The target was a PilZ domain-containing protein from Pseudoduganella.

Target sequence: MPEPISDQRRAHVRRLLKVEASLSDNASPHVWRAQLIDIARMGVGFVTSEVLPEEGHFVLDFRFPDSDIHDKVEIVIVYRRAIGTEGRYHYGARIHAMTQDCVDRIVEYVTRAEPHNGQLR

Starting nanobody binder: QVQLQESGGGLVQAGGSLRLSCAASGSISRLSSMTWYRQAPGKQREWVATMAFGYPPSYASSVEGRFTLSRDNAKNTVYLQMNSLKPEDTAVYYCNLWLNLKSYWGQGTQVTVSS

Computed backbone of the complex, before any changes:
Amino acid sequence: MPEPISDQRRAHVRRLLKVEASLSDNASPHVWRAQLIDIARMGVGFVTSEVLPEEGHFVLDFRFPDSDIHDKVEIVIVYRRAIGTEGRYHYGARIHAMTQDCVDRIVEYVTRAEPHNGQLR
Amino acid sequence: QVQLQESGGGLVQAGGSLRLSCAASGSISRLSSMTWYRQAPGKQREWVATMAFGYPPSYASSVEGRFTLSRDNAKNTVYLQMNSLKPEDTAVYYCNLWLNLKSYWGQGTQVTVSS
């Protein structure tokens, strides 16, 4: 059976991506550490215990699993939620700029189907 | 290699309007973004708004609904329309272009909002 495809959801398909990442502000040499948890063509989710603003513009630097390529994307934080009791936060961010090669790697990553044991039809 | 020039700042009374311009000397690709920051005396620089191709503009909550980004691609220029200005909007406004993994800054333009 073909994969379900919504009219406008292709560009927003999200996939888990658990990798270390760093964030930097274009205006400052400060670097924050984070872990990605998911990625889509137009956005990322990540967690960190470091203090970030609830909104802001950052450069995110990460590598896909088994890659030696550092992908750098500009993001704007649009969501923050505390998790647990010890200053950890889950962030949602929109991707605003990246190289075409990075676009291609993200799209390739998120458009591969989730692994399934056998096909249902 | 890319130069940015801000303009349009000035003195205005609270409730007034100004339009800032950020003109780039080189071509701006569809993968670049242009961002406004501002810095008030004694404060850290803060993000104001970001324009990128293929995406609606994003705004800081303190300016959303009052500030509007637009772009003239023929002139390689991004505009920041600032309406309903408040004294707390007083700052030097900087534009920033991120292109090909490099960050370019303008020199800044002063906006002063008197109460």

All structures and binding effects described here were computed predictions, and none was measured.

The first step was Ser33Thr, in the binder's CDR1 (numbering is sequential along each chain). The serine had formed a hydrogen bond with target Glu74. The predicted binding outlook for Ser33Thr was strongly negative, and the starting design remained the current lead. The variant could not be placed reliably on the target. Threonine keeps the hydroxyl, so its extra methyl group may have crowded the site or turned that hydroxyl away from its partner.

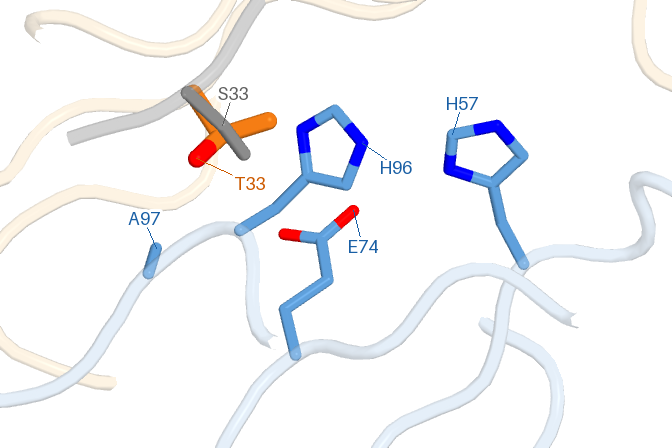
Ser33Thr, with the old side chain in gray, the new one in orange, and target His57, Glu74, His96 and Ala97 in blue. In every panel, a dashed line is a polar contact in that particular model; the text counts only contacts that most of the models share.

Step two, Ser103Arg, changed a CDR3 residue that only grazed target Asn26. Modelling suggested that it severely hindered recognition of the target, and it was dropped. No dependable complex emerged, perhaps because a long, positively charged side chain was hard to accommodate there.

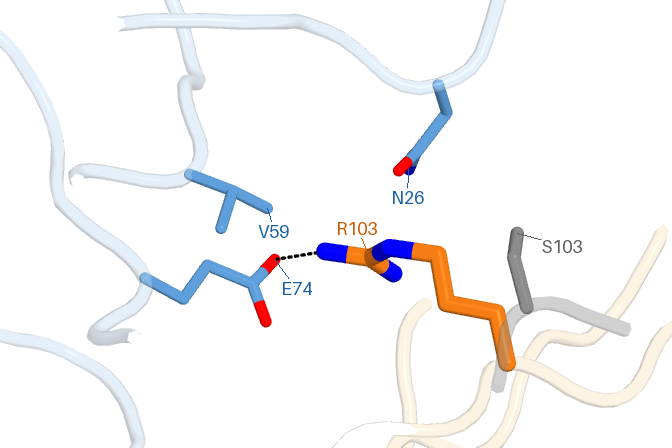
Ser103Arg beside target Asn26, Val59 and Glu74.

Step three combined Ser33Pro + Tyr55Phe + Ser103Thr. In the current lead, Ser33 bonded to target Glu74, Tyr55 of CDR2 rested against target Met42 and His96, and Ser103 brushed target Asn26. For this variant, the predicted strength of binding shrank sharply, and none of the changes was kept. Its position on the target was uncertain, and this step alone could not show which change was responsible.

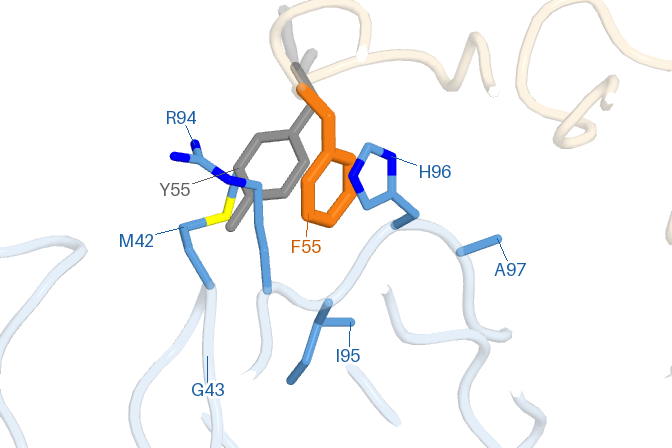
Tyr55Phe, overlaid on the earlier design's pose, with target Met42, Arg94, Ile95 and His96.

In step four, Leu31Asp put a negative charge into CDR1, where the leucine had lightly touched target Ala97 and Gln100. In the modelled complex, this was a roughly affinity-neutral change, and the leucine stayed. The aspartate lay against target Thr99, apparently trading one modest contact for another.

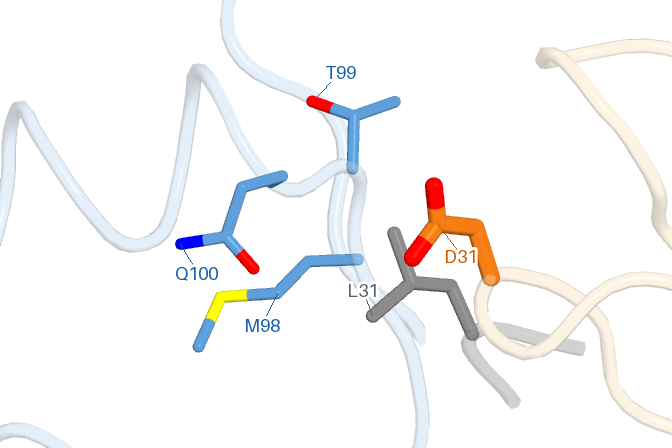
Leu31Asp near target Met98, Thr99 and Gln100.

Step five, Ser33Lys, again replaced the binder's hydrogen-bond partner for target Glu74. What it did, basically, was greatly reduce predicted binding, so it was set aside. The variant found no convincing binding mode. Lysine can pair with glutamate, but only if there is room, and it was probably too long for a space that suited serine.

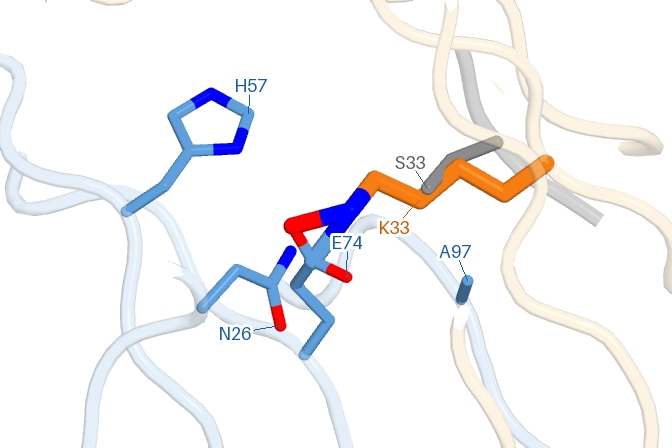
Ser33Lys with target Asn26, His57, Glu74 and Ala97.

Step six was Tyr55Arg + Ser58Thr + Leu101Thr. In CDR2, Tyr55 had leaned on target Met42 and His96, while Ser58 touched target Val76 and hydrogen-bonded to His96. Leu101, in CDR3, had skimmed target Lys72 and Thr99. The computed binding outlook was strongly negative, and the current lead stood. There was no trustworthy structure to inspect. The new charge at position 55 or the branching at 58 might have interfered, but the effects could not be separated.

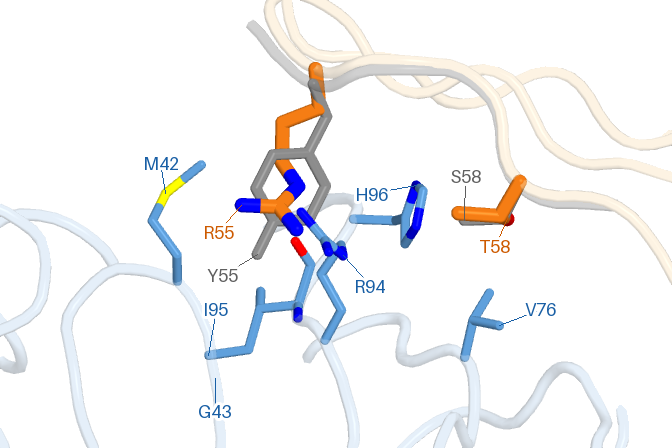
Tyr55Arg + Ser58Thr, overlaid on the earlier design's pose, with target Met42, Val76, Arg94 and His96.

Step seven, Arg30Lys, altered a CDR1 residue with no lasting contact to the target. The model suggested that it had little effect on recognition, and it was not adopted. Lysine made no stable contact either, as might be expected when one positive side chain replaces another outside the interface.

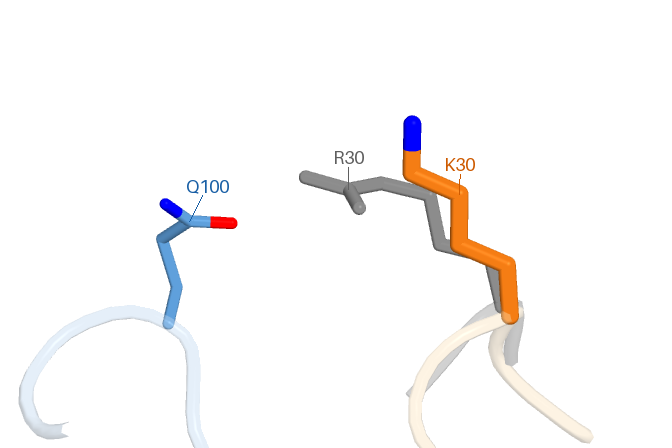
Arg30Lys with target Gln100.

Step eight was Pro56Thr in CDR2, where the proline sat just within reach of target Arg94 and His96. The predicted strength of binding persisted at about the same level, and the proline was retained. Threonine kept a faint contact with target His96, and binder Tyr37 settled against target Ala27. The proline's rigid ring therefore seemed dispensable.

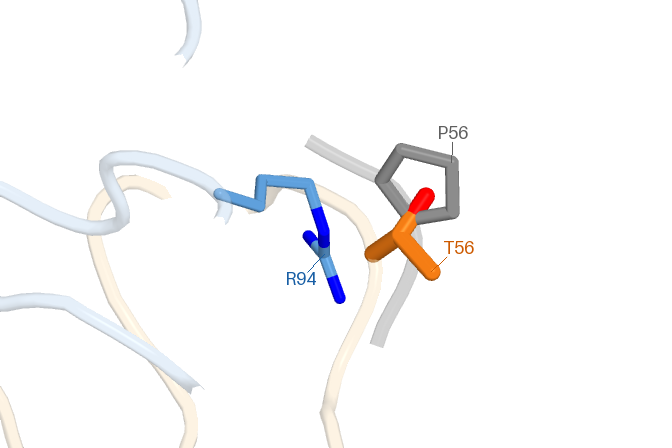
Pro56Thr next to target Arg94.

Step nine, Ser58Gln, lengthened the binder side chain that touched target Val76 and bonded to His96. For the binder in complex with the target, this was predicted to be a strongly affinity-reducing change, and it was discarded. No clear docking arrangement was found. Glutamine can still form hydrogen bonds, so its size was the likelier problem.

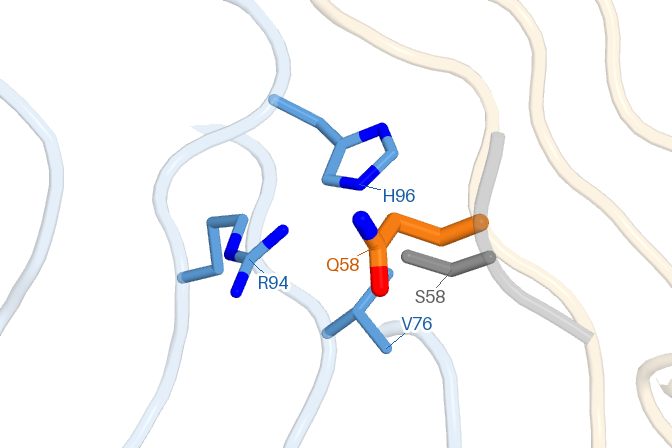
Ser58Gln among target Val76, Arg94 and His96.

Step ten, Leu31Asn, returned to the CDR1 leucine that brushed target Ala97 and Gln100. In essence, it left predicted binding as it was, and the current lead did not change. Asparagine grazed target Met98, and binder Tyr37 again met target Ala27. Together with the aspartate result, this suggested that the side chain at position 31 contributed little at this stage.

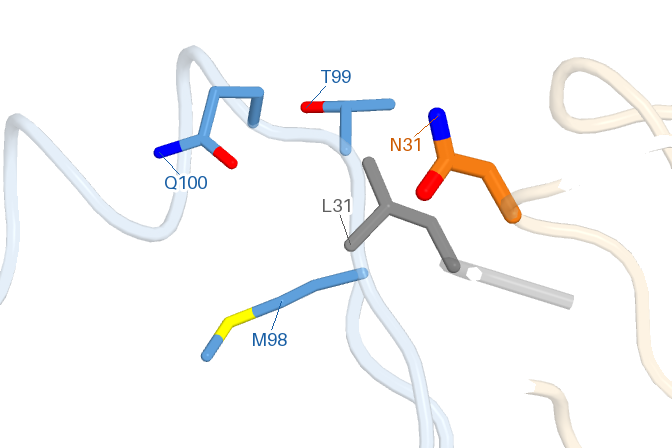
Leu31Asn near target Met98, Thr99 and Gln100.

Step eleven, Gly54Leu, added a side chain at a CDR2 position that had no regular contact with the target. The predicted binding outlook was positive, and the variant became the current lead. The leucine itself did not consistently reach the target. However, binder Leu31 gained a backbone-to-backbone hydrogen bond with target Met98 and packed against target Val103. Replacing a flexible glycine may have steadied CDR2 and helped seat the neighbouring CDR1, though the contacts did not establish that link.

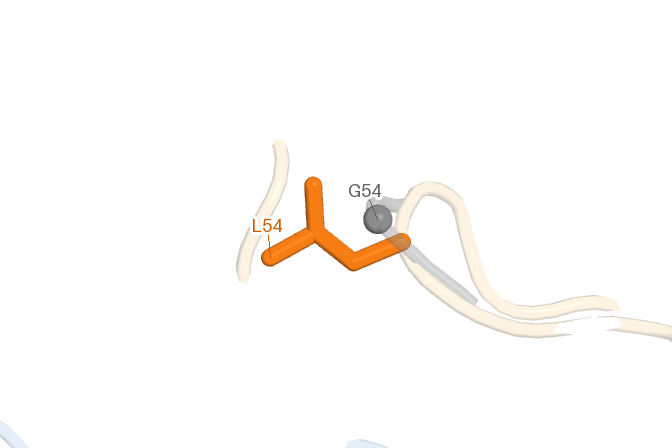
Gly54Leu, with no target residue near enough to be drawn.

Step twelve introduced Ser32Phe into this new lead. The CDR1 serine had made only glancing contact with target His96 and Ala97. Modelling indicated that the change badly hindered recognition, and it was rejected. The complex could no longer be predicted with confidence. A light contact does not imply spare room, and the ring may have collided with the target or distorted the loop.

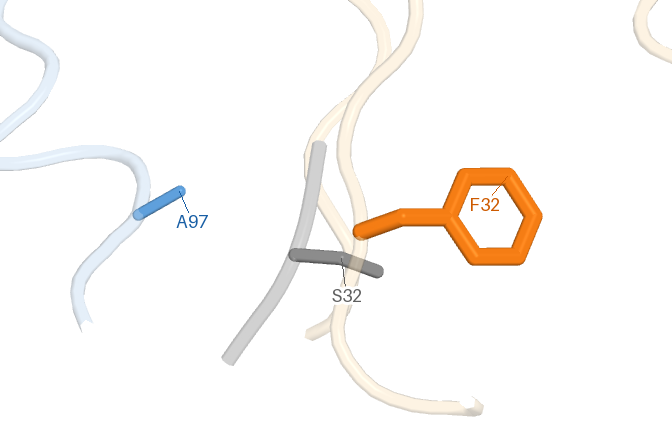
Ser32Phe beside target Ala97.

Step thirteen was Trp98Phe in CDR3, where the tryptophan spread across target Val59, Lys72, Glu74 and Ala97. The computed strength of binding shrank, so the tryptophan stayed. Phenylalanine held the other contacts but lost target Lys72, which binder Leu101 now touched. The smaller ring probably covered this patch less completely.

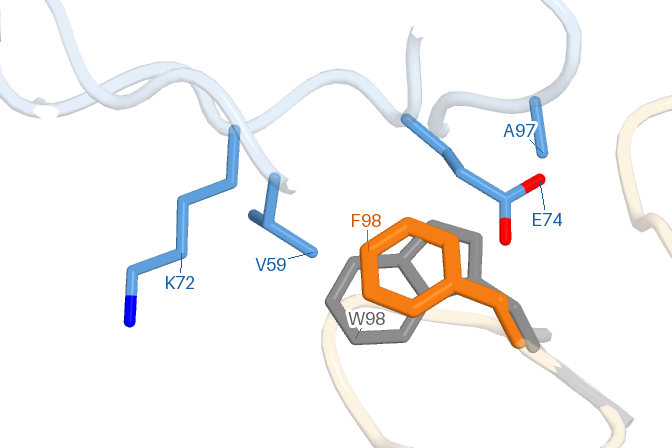
Trp98Phe against target Val59, Lys72, Glu74 and Ala97.

Step fourteen made Ser33Pro on its own, at the binder residue bonded to target Glu74. In the model, it was a severely affinity-reducing change, and it was not carried forward. No reliable placement resulted. Proline has neither a hydroxyl nor a backbone NH to donate, and it constrains the chain, so it could have been enough to explain step three as well.

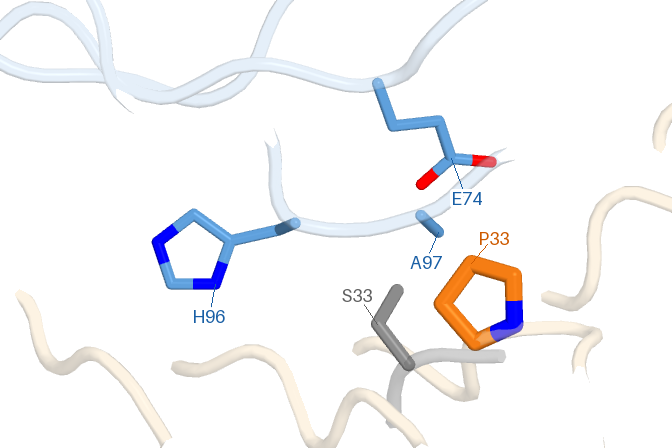
Ser33Pro with target Glu74, His96 and Ala97.

Step fifteen was Tyr55Val. In the current lead, this CDR2 tyrosine lay against target Met42, Arg94, Ile95 and His96. What the change did, basically, was boost predicted binding, and it joined Gly54Leu in the current lead. Valine gave up target Ile95 but kept the rest, while binder Trp47 reached target Glu55 and binder Trp98 reached target Val73. A more compact hydrophobic group may have let the whole binding face settle more snugly.

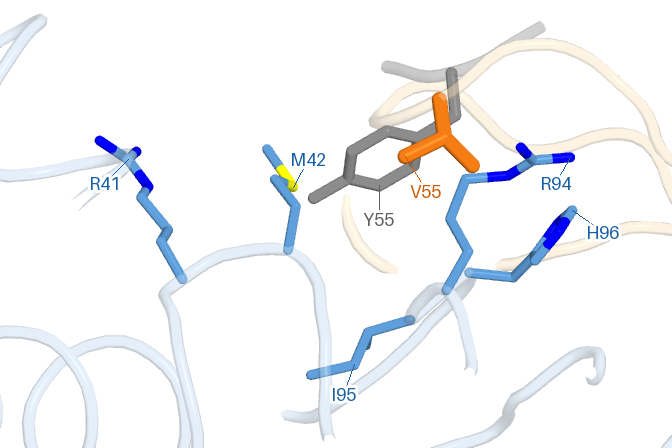
Tyr55Val among target Arg41, Met42, Arg94, Ile95 and His96.

Step sixteen repeated Trp98Phe in this background, where the tryptophan covered target Val59, Lys72, Val73, Glu74 and Ala97. The modelled binding outlook was negative, and the current lead was kept. Phenylalanine lost target Lys72 and Val73. Binder Tyr37 gained packing and a hydrogen bond with target Asn26, and binder Leu101 met target Lys72, but these apparently could not make up for the broad indole ring.

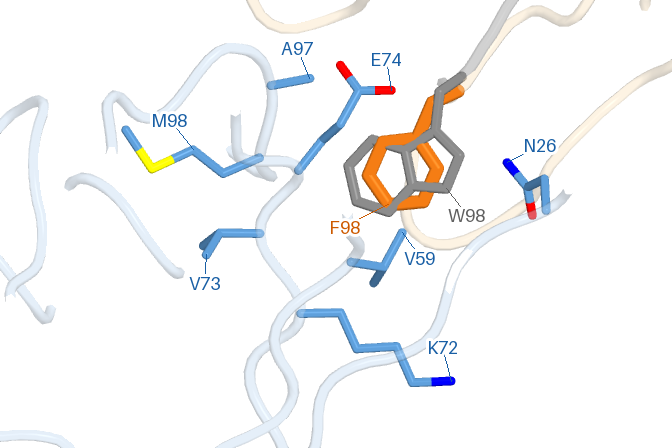
Trp98Phe with target Asn26, Val59, Lys72, Val73, Glu74 and Ala97.

Step seventeen, Ala52Leu, enlarged a CDR2 residue that sat against target His96. The model suggested that it greatly hindered recognition, and the alanine remained. The variant had no well-defined position on the target. The alanine's methyl group probably filled the available space already.

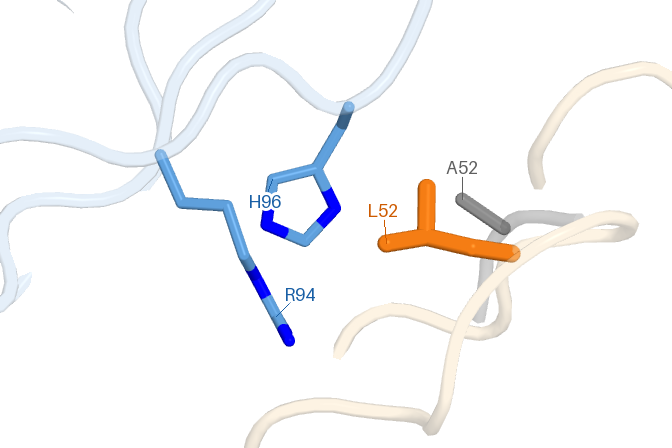
Ala52Leu beside target Arg94 and His96.

Step eighteen combined Ser58Ala + Leu101Ala + Ser103Asn. In the current lead, Ser58 touched target Val76 and hydrogen-bonded to target Arg94 and His96, Leu101 rested on target Thr99, and Ser103 grazed target Asn26. The predicted strength of binding grew, and all three changes were kept. Binder Ala58 still touched target Val76 but lost the hydrogen bonds, Ala101 lay against target Lys72, and Asn103 both packed and hydrogen-bonded with target Asn26. Elsewhere, binder Trp98 gained target Met98, and binder Thr50 parted from target His96. The new polar contact may have helped, but no single change could be credited.

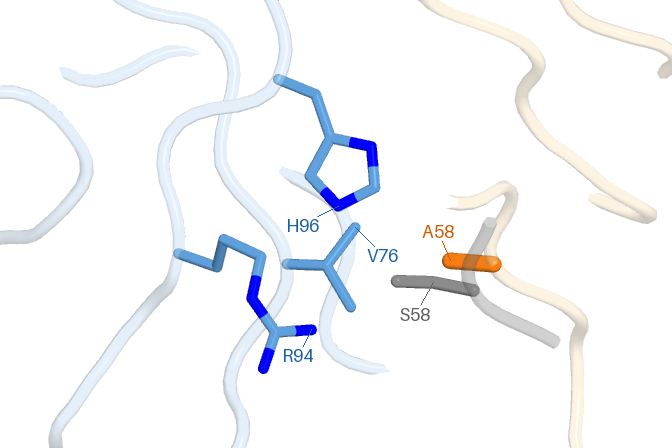
Ser58Ala with target Val76, Arg94 and His96.

The best design overall carried Gly54Leu + Tyr55Val + Ser58Ala + Leu101Ala + Ser103Asn. It was predicted to bind far better than the starting nanobody, with a confidently modelled interface.

Final sequence: QVQLQESGGGLVQAGGSLRLSCAASGSISRLSSMTWYRQAPGKQREWVATMAFLVPPAYASSVEGRFTLSRDNAKNTVYLQMNSLKPEDTAVYYCNLWLNAKNYWGQGTQVTVSS

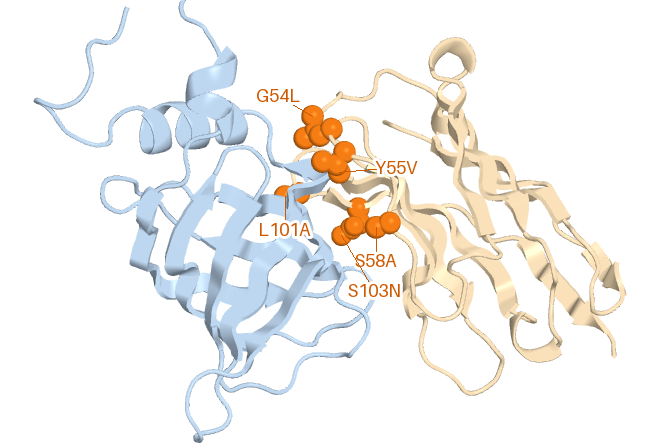
The final complex, with the target in pale blue, the binder in pale orange, and the side chains that differ from the start as orange spheres.

Against this target, the predictions favored a binder anchored by Ser33 and Trp98. Position 33 called for a small hydrogen-bond donor facing target Glu74, and position 98 for a broad aromatic ring over the strand surface around target Val59, Lys72, Val73 and Ala97. Beside these anchors, compact side chains were preferred: alanine at 52 against target His96, valine at 55 against target Arg94 and His96, and serine or alanine at 58 against target Val76.

The predictions also favored leucine over glycine at binder position 54. It touched target Met42 in the final complex, and its arrival coincided with the backbone bond between binder Leu31 and target Met98. Alanine at 101 and asparagine at 103 were supported only as part of a combination. Binder Tyr37, Arg45, Trp47, Thr50, Ala60 and Ser61 extended the interface around target Ala27, Glu55 and His57, and binder Asn100 bonded to the backbone of target Gln100, but these positions were never varied.

The changes tried at binder positions 30, 31 and 56 made little computed difference. What the predictions argued against was replacing Ser33, even with threonine, trimming Trp98 to phenylalanine, or putting long or bulky side chains at binder positions 32, 52, 58 and 103.